# Mutational analysis of an antibody Fv against a stress-response A/B barrel protein

The target was a stress-response A/B barrel domain-containing protein.

Target sequence (residues cited without a prefix): MIRRRFIGSAALFGVAGIMGFAMRPKKKPLLHHVFFWLKNPQSEADKQQLISGLKTLAAIPTIRQIHVGVLASTEKREVVDTSWSVSELMFFDDEAGQKTYQDHPLHLAFIKNCSHLWEKVVVYDAIDV

Starting Fv (heavy chain H:, light chain L:, each numbered sequentially): VH: QVQLVQSGAEVKKPGASVKVSCKGSGYTLTDSLMHWVRQAPGQRLEWIGEIVAQVDYIRYNQKFKGRVTLTVDISASTAYMELSSLRSEDTAVYYCARRPFDDRDQEIWGQGTLVTVSS VL: DVVMTQSPLSLPVTPGEPASISCRSSQSVDDSSGYAYLNWYLQKPGQSPQLLIYGASNRASGVPDRFSGSGSGTDFTLKISRVEAEDVGVYYCMQESDDPYTFGQGTKVEIK

All structures and changes in binding were computational predictions, and none was checked by measurement.

## 1. H:Asp102Val

H:Asp102Val pushed predicted binding upward, and this design became the reference. The CDR-H3 aspartate had only grazed Ile2, Arg4 and Arg5, whereas the valine lightly touched Ala58 in a shifted pose. H:Val55 gained packing against Asn113, and H:Asp103 lost its contact with Arg3. The benefit may have come from repositioning or from removing a poorly paired charge, since the valine itself made little contact.

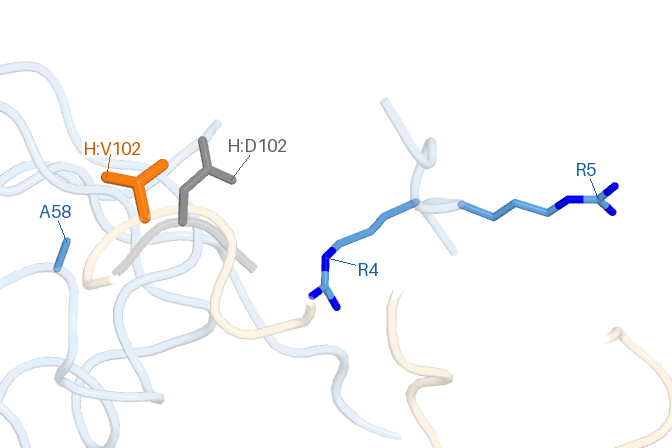
H:Asp102Val is shown with Arg4, Arg5 and Ala58, with the old side chain gray, the new one orange and target residues blue. In every panel, a dashed line is a polar contact in that particular model; a bond that most other predictions lack is treated as absent in the text.

## 2. L:Ser32Lys

For L:Ser32Lys, the prediction was that binding held, and the reference was kept. Like the serine, this CDR-L1 lysine only brushed Ala96 and Thr100, so the added charge apparently found no partner.

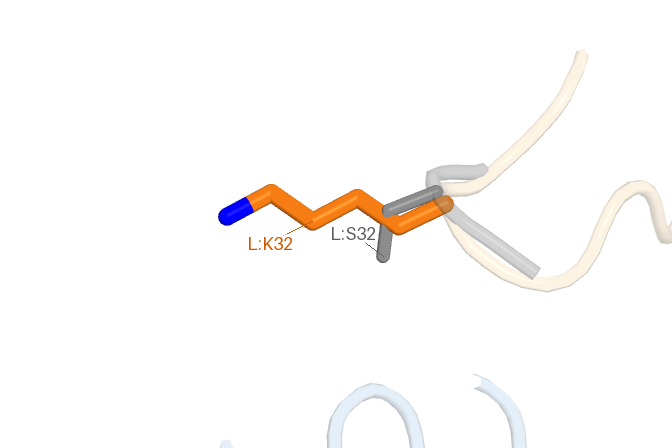
L:Ser32Lys is shown with the old binder laid onto the new pose and no target residue near enough to draw.

## 3. L:Ser33Met

With L:Ser33Met, the Fv was expected to bind less avidly, and the mutation was dropped. The CDR-L1 serine had formed a backbone hydrogen bond to Lys27. Methionine instead lay against Thr62, Asp93, Ala96 and Gly97 in an altered pose. Hydrophobic bulk on this partly polar patch may have been a poor exchange for the earlier arrangement.

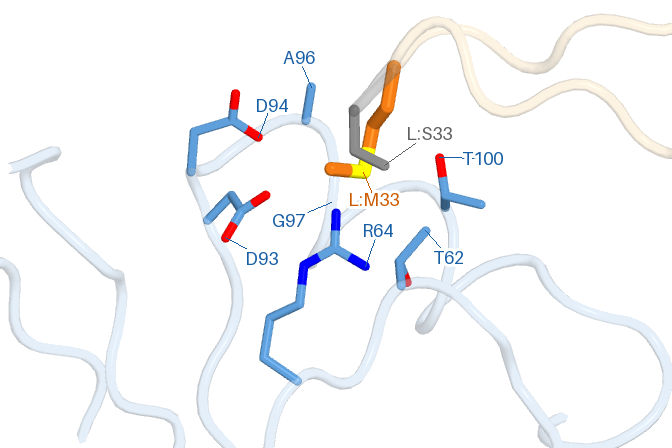
L:Ser33Met is shown with Thr62, Asp93, Ala96, Gly97 and nearby target residues.

## 4. L:Ser32Tyr

The L:Ser32Tyr design was predicted to bind about as well as the reference and was not adopted. Tyrosine reached Lys99, whereas serine had merely skimmed Ala96 and Thr100. Together with the lysine result, this suggested a tolerant peripheral position where extra contact was worth little.

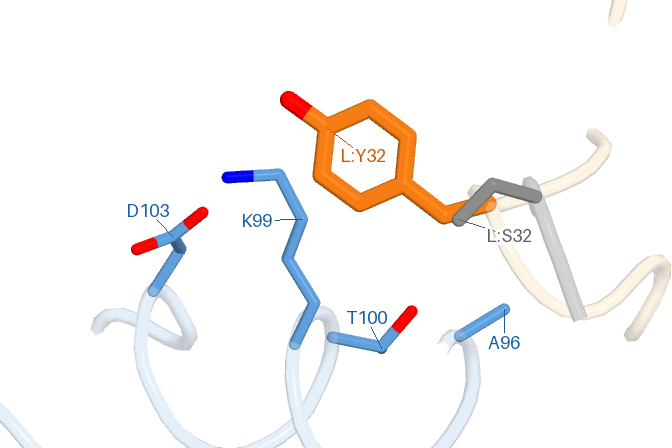
L:Ser32Tyr appears beside Ala96, Lys99, Thr100 and Asp103.

## 5. L:Tyr35Phe

Compared with the reference, L:Tyr35Phe bound about equally well in the model, and tyrosine was retained. Both rings rested on Pro61, implying that the hydroxyl of this CDR-L1 residue contributed little in this pose.

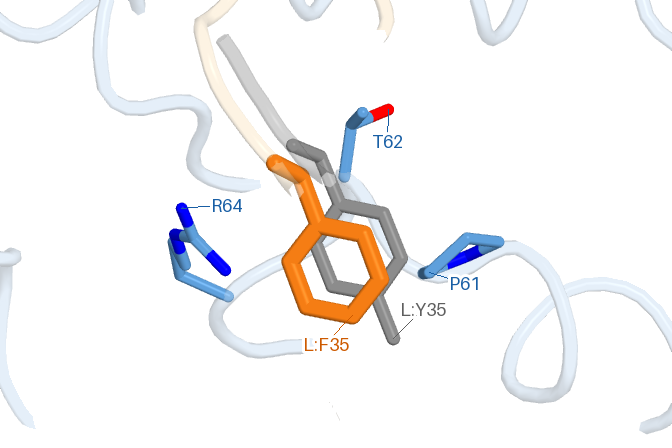
L:Tyr35Phe is drawn with Pro61, Thr62 and Arg64.

## 6. H:Phe101Ile/L:Ser32Asp

H:Phe101Ile/L:Ser32Asp drove predicted binding sharply downward and was discarded. In the reference, the CDR-H3 phenylalanine covered Thr56 and Ala59, while the serine scarcely met Ala96 and Thr100. The new design could not be placed reliably on the target. Earlier tolerance at L:Ser32 cast suspicion on the β-branched isoleucine, although aspartate had not been tested there alone.

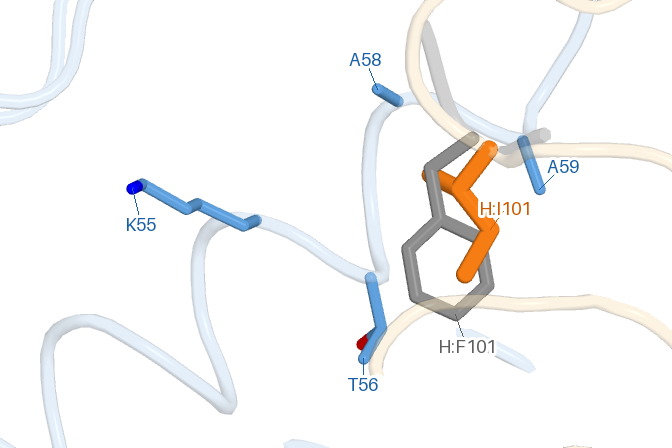
H:Phe101Ile is shown with Lys55, Thr56, Ala58 and Ala59.

## 7. H:Arg104Glu/L:Ser33Asp

The computed consequence of H:Arg104Glu/L:Ser33Asp was much weaker binding, so the reference stood. The CDR-H3 arginine had lacked any persistent target contact, and the serine backbone had bonded to Lys27. No dependable pose emerged to explain the loss. Both mutations made the Fv more negative, which might have disturbed its loops or repelled acidic target residues near CDR-L1.

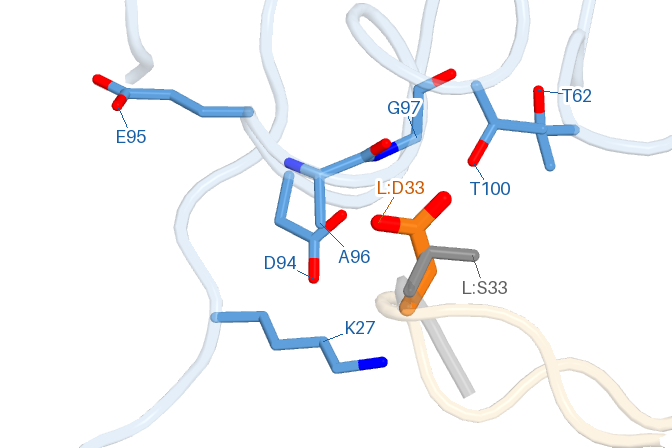
L:Ser33Asp is overlaid on the reference pose near Lys27, Asp94, Glu95 and Ala96.

## 8. H:Val55Ile

With H:Val55Ile, the Fv was predicted to bind more avidly, and this design became the reference. The CDR-H2 isoleucine kept the valine's contacts with Ala109, Phe110 and Asn113 and also reached Gly53 and Thr56. Its extra carbon probably filled space between these helical segments, outweighing the lost contact between H:Val52 and Leu106.

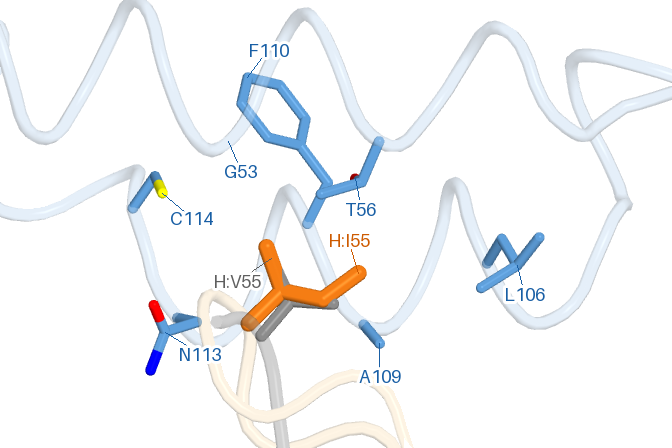
H:Val55Ile appears among Gly53, Thr56, Ala109, Phe110 and Asn113.

## 9. L:Asp31Asn/L:Ser33Phe

The L:Asp31Asn/L:Ser33Phe design was expected to bind far less avidly than the reference and was set aside. In CDR-L1, the aspartate had lightly touched Thr62 and Thr100, and the serine now sat against Ala96. Without a trustworthy pose for the new design, the loss was unexplained, and the effects of removing a charge and adding a ring could not be separated.

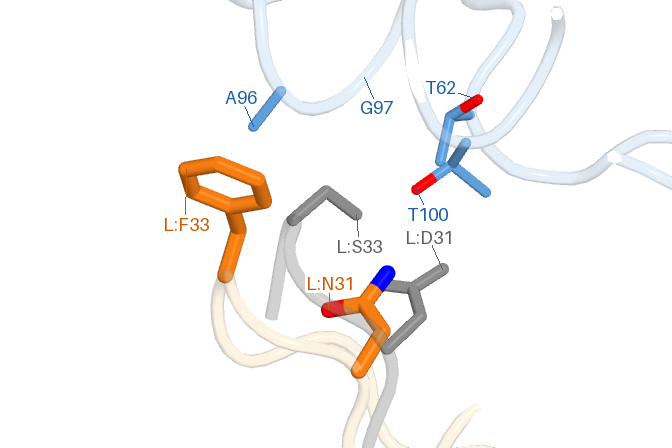
L:Asp31Asn/L:Ser33Phe is overlaid on the reference pose with Thr62, Ala96, Gly97 and Thr100.

## 10. H:Ile55Phe/L:Ser33Trp

Versus the reference, H:Ile55Phe/L:Ser33Trp bound worse in the model, and neither mutation was kept. Phenylalanine preserved the isoleucine's contacts and added Cys114. Tryptophan spread beyond Ala96 to Pro61, Thr62, Arg64, Asp93 and Gly97. H:Gln54 gained a hydrogen bond to Ser52, while H:Val52 lost its packing on Thr56. The broader contact did not account for the decline, though either ring may have been too bulky to fit comfortably.

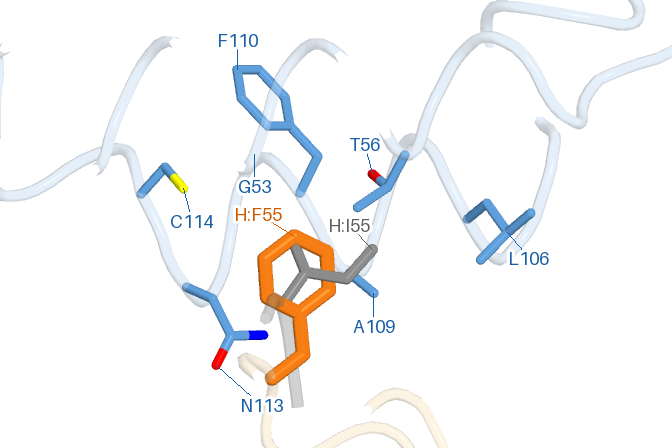
H:Ile55Phe is drawn with Gly53, Thr56, Ala109, Phe110, Asn113 and Cys114.

## 11. H:Asp31Ser/H:Phe101Met

H:Asp31Ser/H:Phe101Met moved predicted binding upward, and both mutations entered the reference. The CDR-H1 aspartate had made no stable contact, but serine hydrogen-bonded to the backbone and side chain of Ser52 and packed against Lys55 and Thr56. Methionine contacted Ala58 and Ala59, where phenylalanine had met Thr56 and Ala58.

The pose also shifted. H:Leu33 reached Ala59, and H:Val102 gained a backbone-to-backbone hydrogen bond with Ala58 and packing against Ile66, while L:Tyr37 left Pro61. A small polar residue and a flexible hydrophobic one plausibly let the heavy chain settle closer to the helix, but neither could be credited alone.

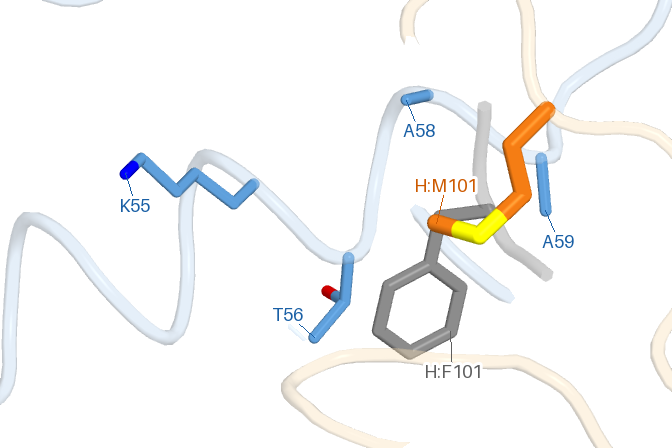
H:Phe101Met is shown with Lys55, Thr56, Ala58 and Ala59.

## 12. L:Tyr37Met

For L:Tyr37Met, the prediction was that binding worsened, so tyrosine stayed. This CDR-L1 ring had come to rest against His104, whereas methionine only grazed Thr100. New hydrogen bonds from L:Ser33 to Thr100 and the Ala96 backbone apparently did not make up for the lost aromatic contact.

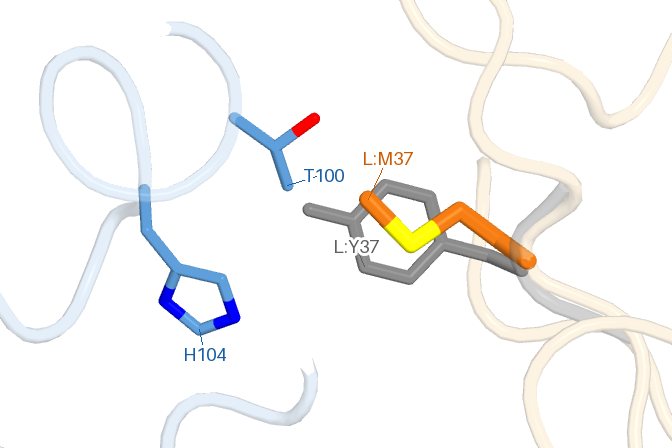
L:Tyr37Met appears beside Thr100 and His104.

## 13. H:Gln54Asn/H:Met101Ile

With H:Gln54Asn/H:Met101Ile, the Fv was expected to bind less avidly, and the reference was unchanged. The CDR-H2 glutamine had only brushed Ser52 and Thr56, while asparagine hydrogen-bonded to both the backbone and side chain of Ser52. Isoleucine, however, gave up the methionine's packing on Ala58 and Ala59 for a glancing contact with Ala58. That loss probably outweighed the new bonds, although the mutations were not tested separately.

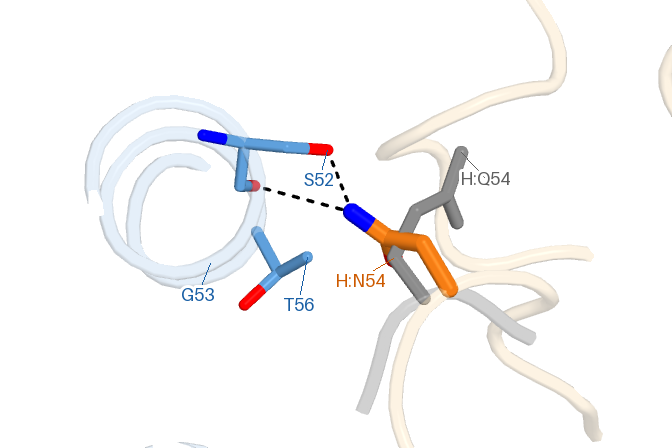
H:Gln54Asn is drawn with Ser52, Gly53 and Thr56.

## 14. L:Asp31Glu

The L:Asp31Glu design was predicted to bind far less avidly than the reference and was rejected. By this stage, the aspartate both hydrogen-bonded to Thr100 and packed against it. Glutamate yielded no reliable pose. Because the charge was conserved, the result suggested that side-chain length was critical here.

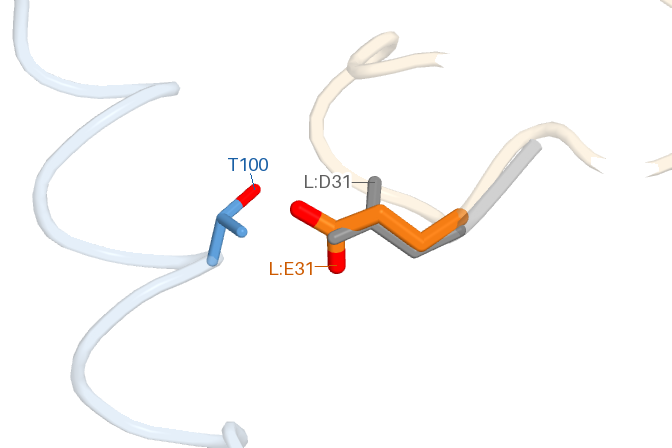
L:Asp31Glu is overlaid on the reference pose beside Thr100.

## 15. H:Ser31Asp/H:Met101Ile

Relative to the reference, H:Ser31Asp/H:Met101Ile bound far worse in the model and was not carried forward. It removed both the serine that bonded to Ser52 and the methionine that covered Ala58 and Ala59, and its placement on the target was uncertain. Aspartate had been tolerated earlier alongside H:Phe101, so the severity may have reflected weakening both holds on the same helix at once.

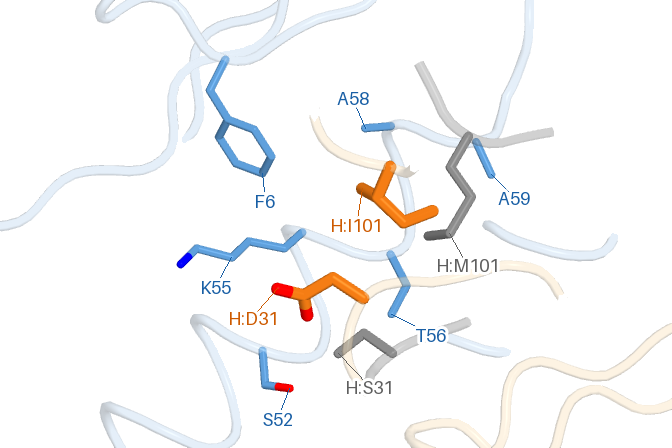
H:Ser31Asp/H:Met101Ile is shown with Phe6, Ser52, Lys55, Thr56, Ala58 and Ala59.

## 16. H:Asp56Pro

The computed effect of H:Asp56Pro was weaker binding, and aspartate was retained. Proline packed against Asn113, which aspartate had hardly reached, so the contacts did not explain the outcome. Proline restricts backbone geometry and lacks an amide hydrogen, and either feature might have strained CDR-H2.

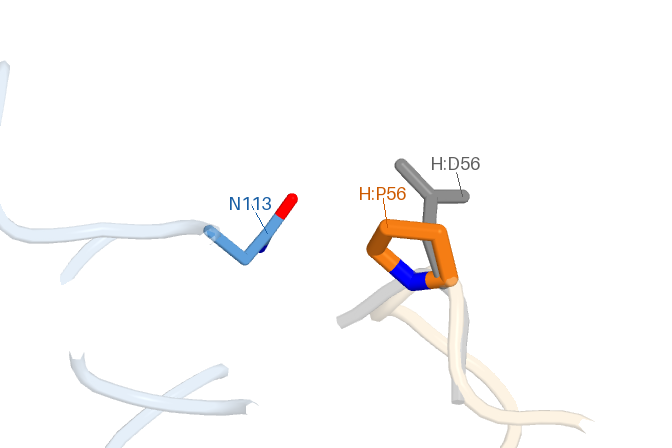
H:Asp56Pro appears beside Asn113.

## 17. L:Tyr37Thr

With L:Tyr37Thr, predicted binding weakened, and the reference was kept. The short threonine lost the contact with His104 and found no lasting replacement, although H:Gln54 gained a hydrogen bond to Ser52. As with methionine, the result pointed to a need for the reach and flat face of the tyrosine ring.

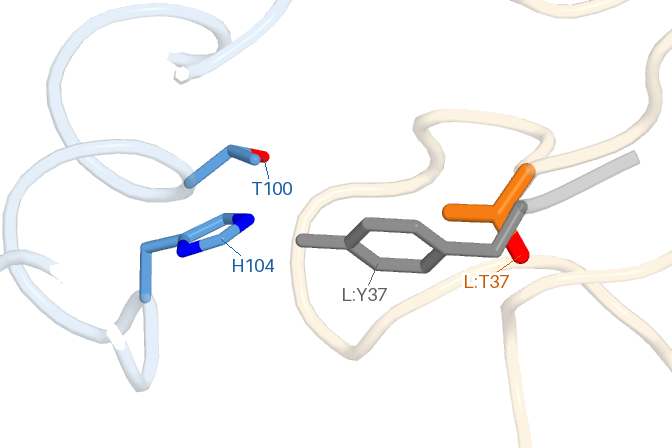
L:Tyr37Thr is drawn with Thr100 and His104.

## Final design and target preferences

The best design overall was design 11, which carried H:Asp31Ser/H:Val55Ile/H:Phe101Met/H:Asp102Val and an unchanged light chain. It was predicted to bind far better than the starting Fv, and its interface was modelled with confidence.

Final sequence: VH: QVQLVQSGAEVKKPGASVKVSCKGSGYTLTSSLMHWVRQAPGQRLEWIGEIVAQIDYIRYNQKFKGRVTLTVDISASTAYMELSSLRSEDTAVYYCARRPMVDRDQEIWGQGTLVTVSS VL: DVVMTQSPLSLPVTPGEPASISCRSSQSVDDSSGYAYLNWYLQKPGQSPQLLIYGASNRASGVPDRFSGSGSGTDFTLKISRVEAEDVGVYYCMQESDDPYTFGQGTKVEIK

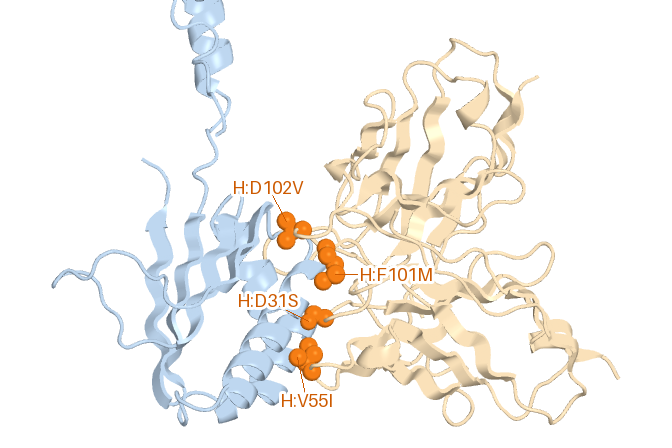
The final complex is shown with the target pale blue, the binder pale orange and side chains that differ from the start as orange spheres.

In the heavy chain, the predictions favored moderately sized hydrophobic side chains against the target's helices and adjoining strand. These were H:Ile55 on Thr56, Ala109 and Asn113, H:Met101 on Ala58 and Ala59, and H:Val102 on Ile63, Arg64 and Ile66, with its backbone bonded to Ala58. The small, polar H:Ser31, introduced together with H:Met101, supplied hydrogen bonds to Ser52. H:Leu33, H:Val52 and H:Tyr57 added packing but were never varied.

In the light chain, the predictions favored the short L:Asp31 at Thr100, the aromatic L:Tyr37 at His104 and the small L:Ser33 beside Ala96. L:Tyr35 and L:Tyr54 lay against Pro61, and the former had tolerated phenylalanine in an earlier pose.

The predictions argued against lengthening L:Asp31, enlarging L:Ser33, removing the ring of L:Tyr37 or replacing H:Asp56 with proline. Isoleucine in place of H:Met101 and phenylalanine in place of H:Ile55 were also disfavored, though only on evidence from paired mutations. Overall, they favored side chains matched to the local size and shape of the surface over those that simply touched more of it.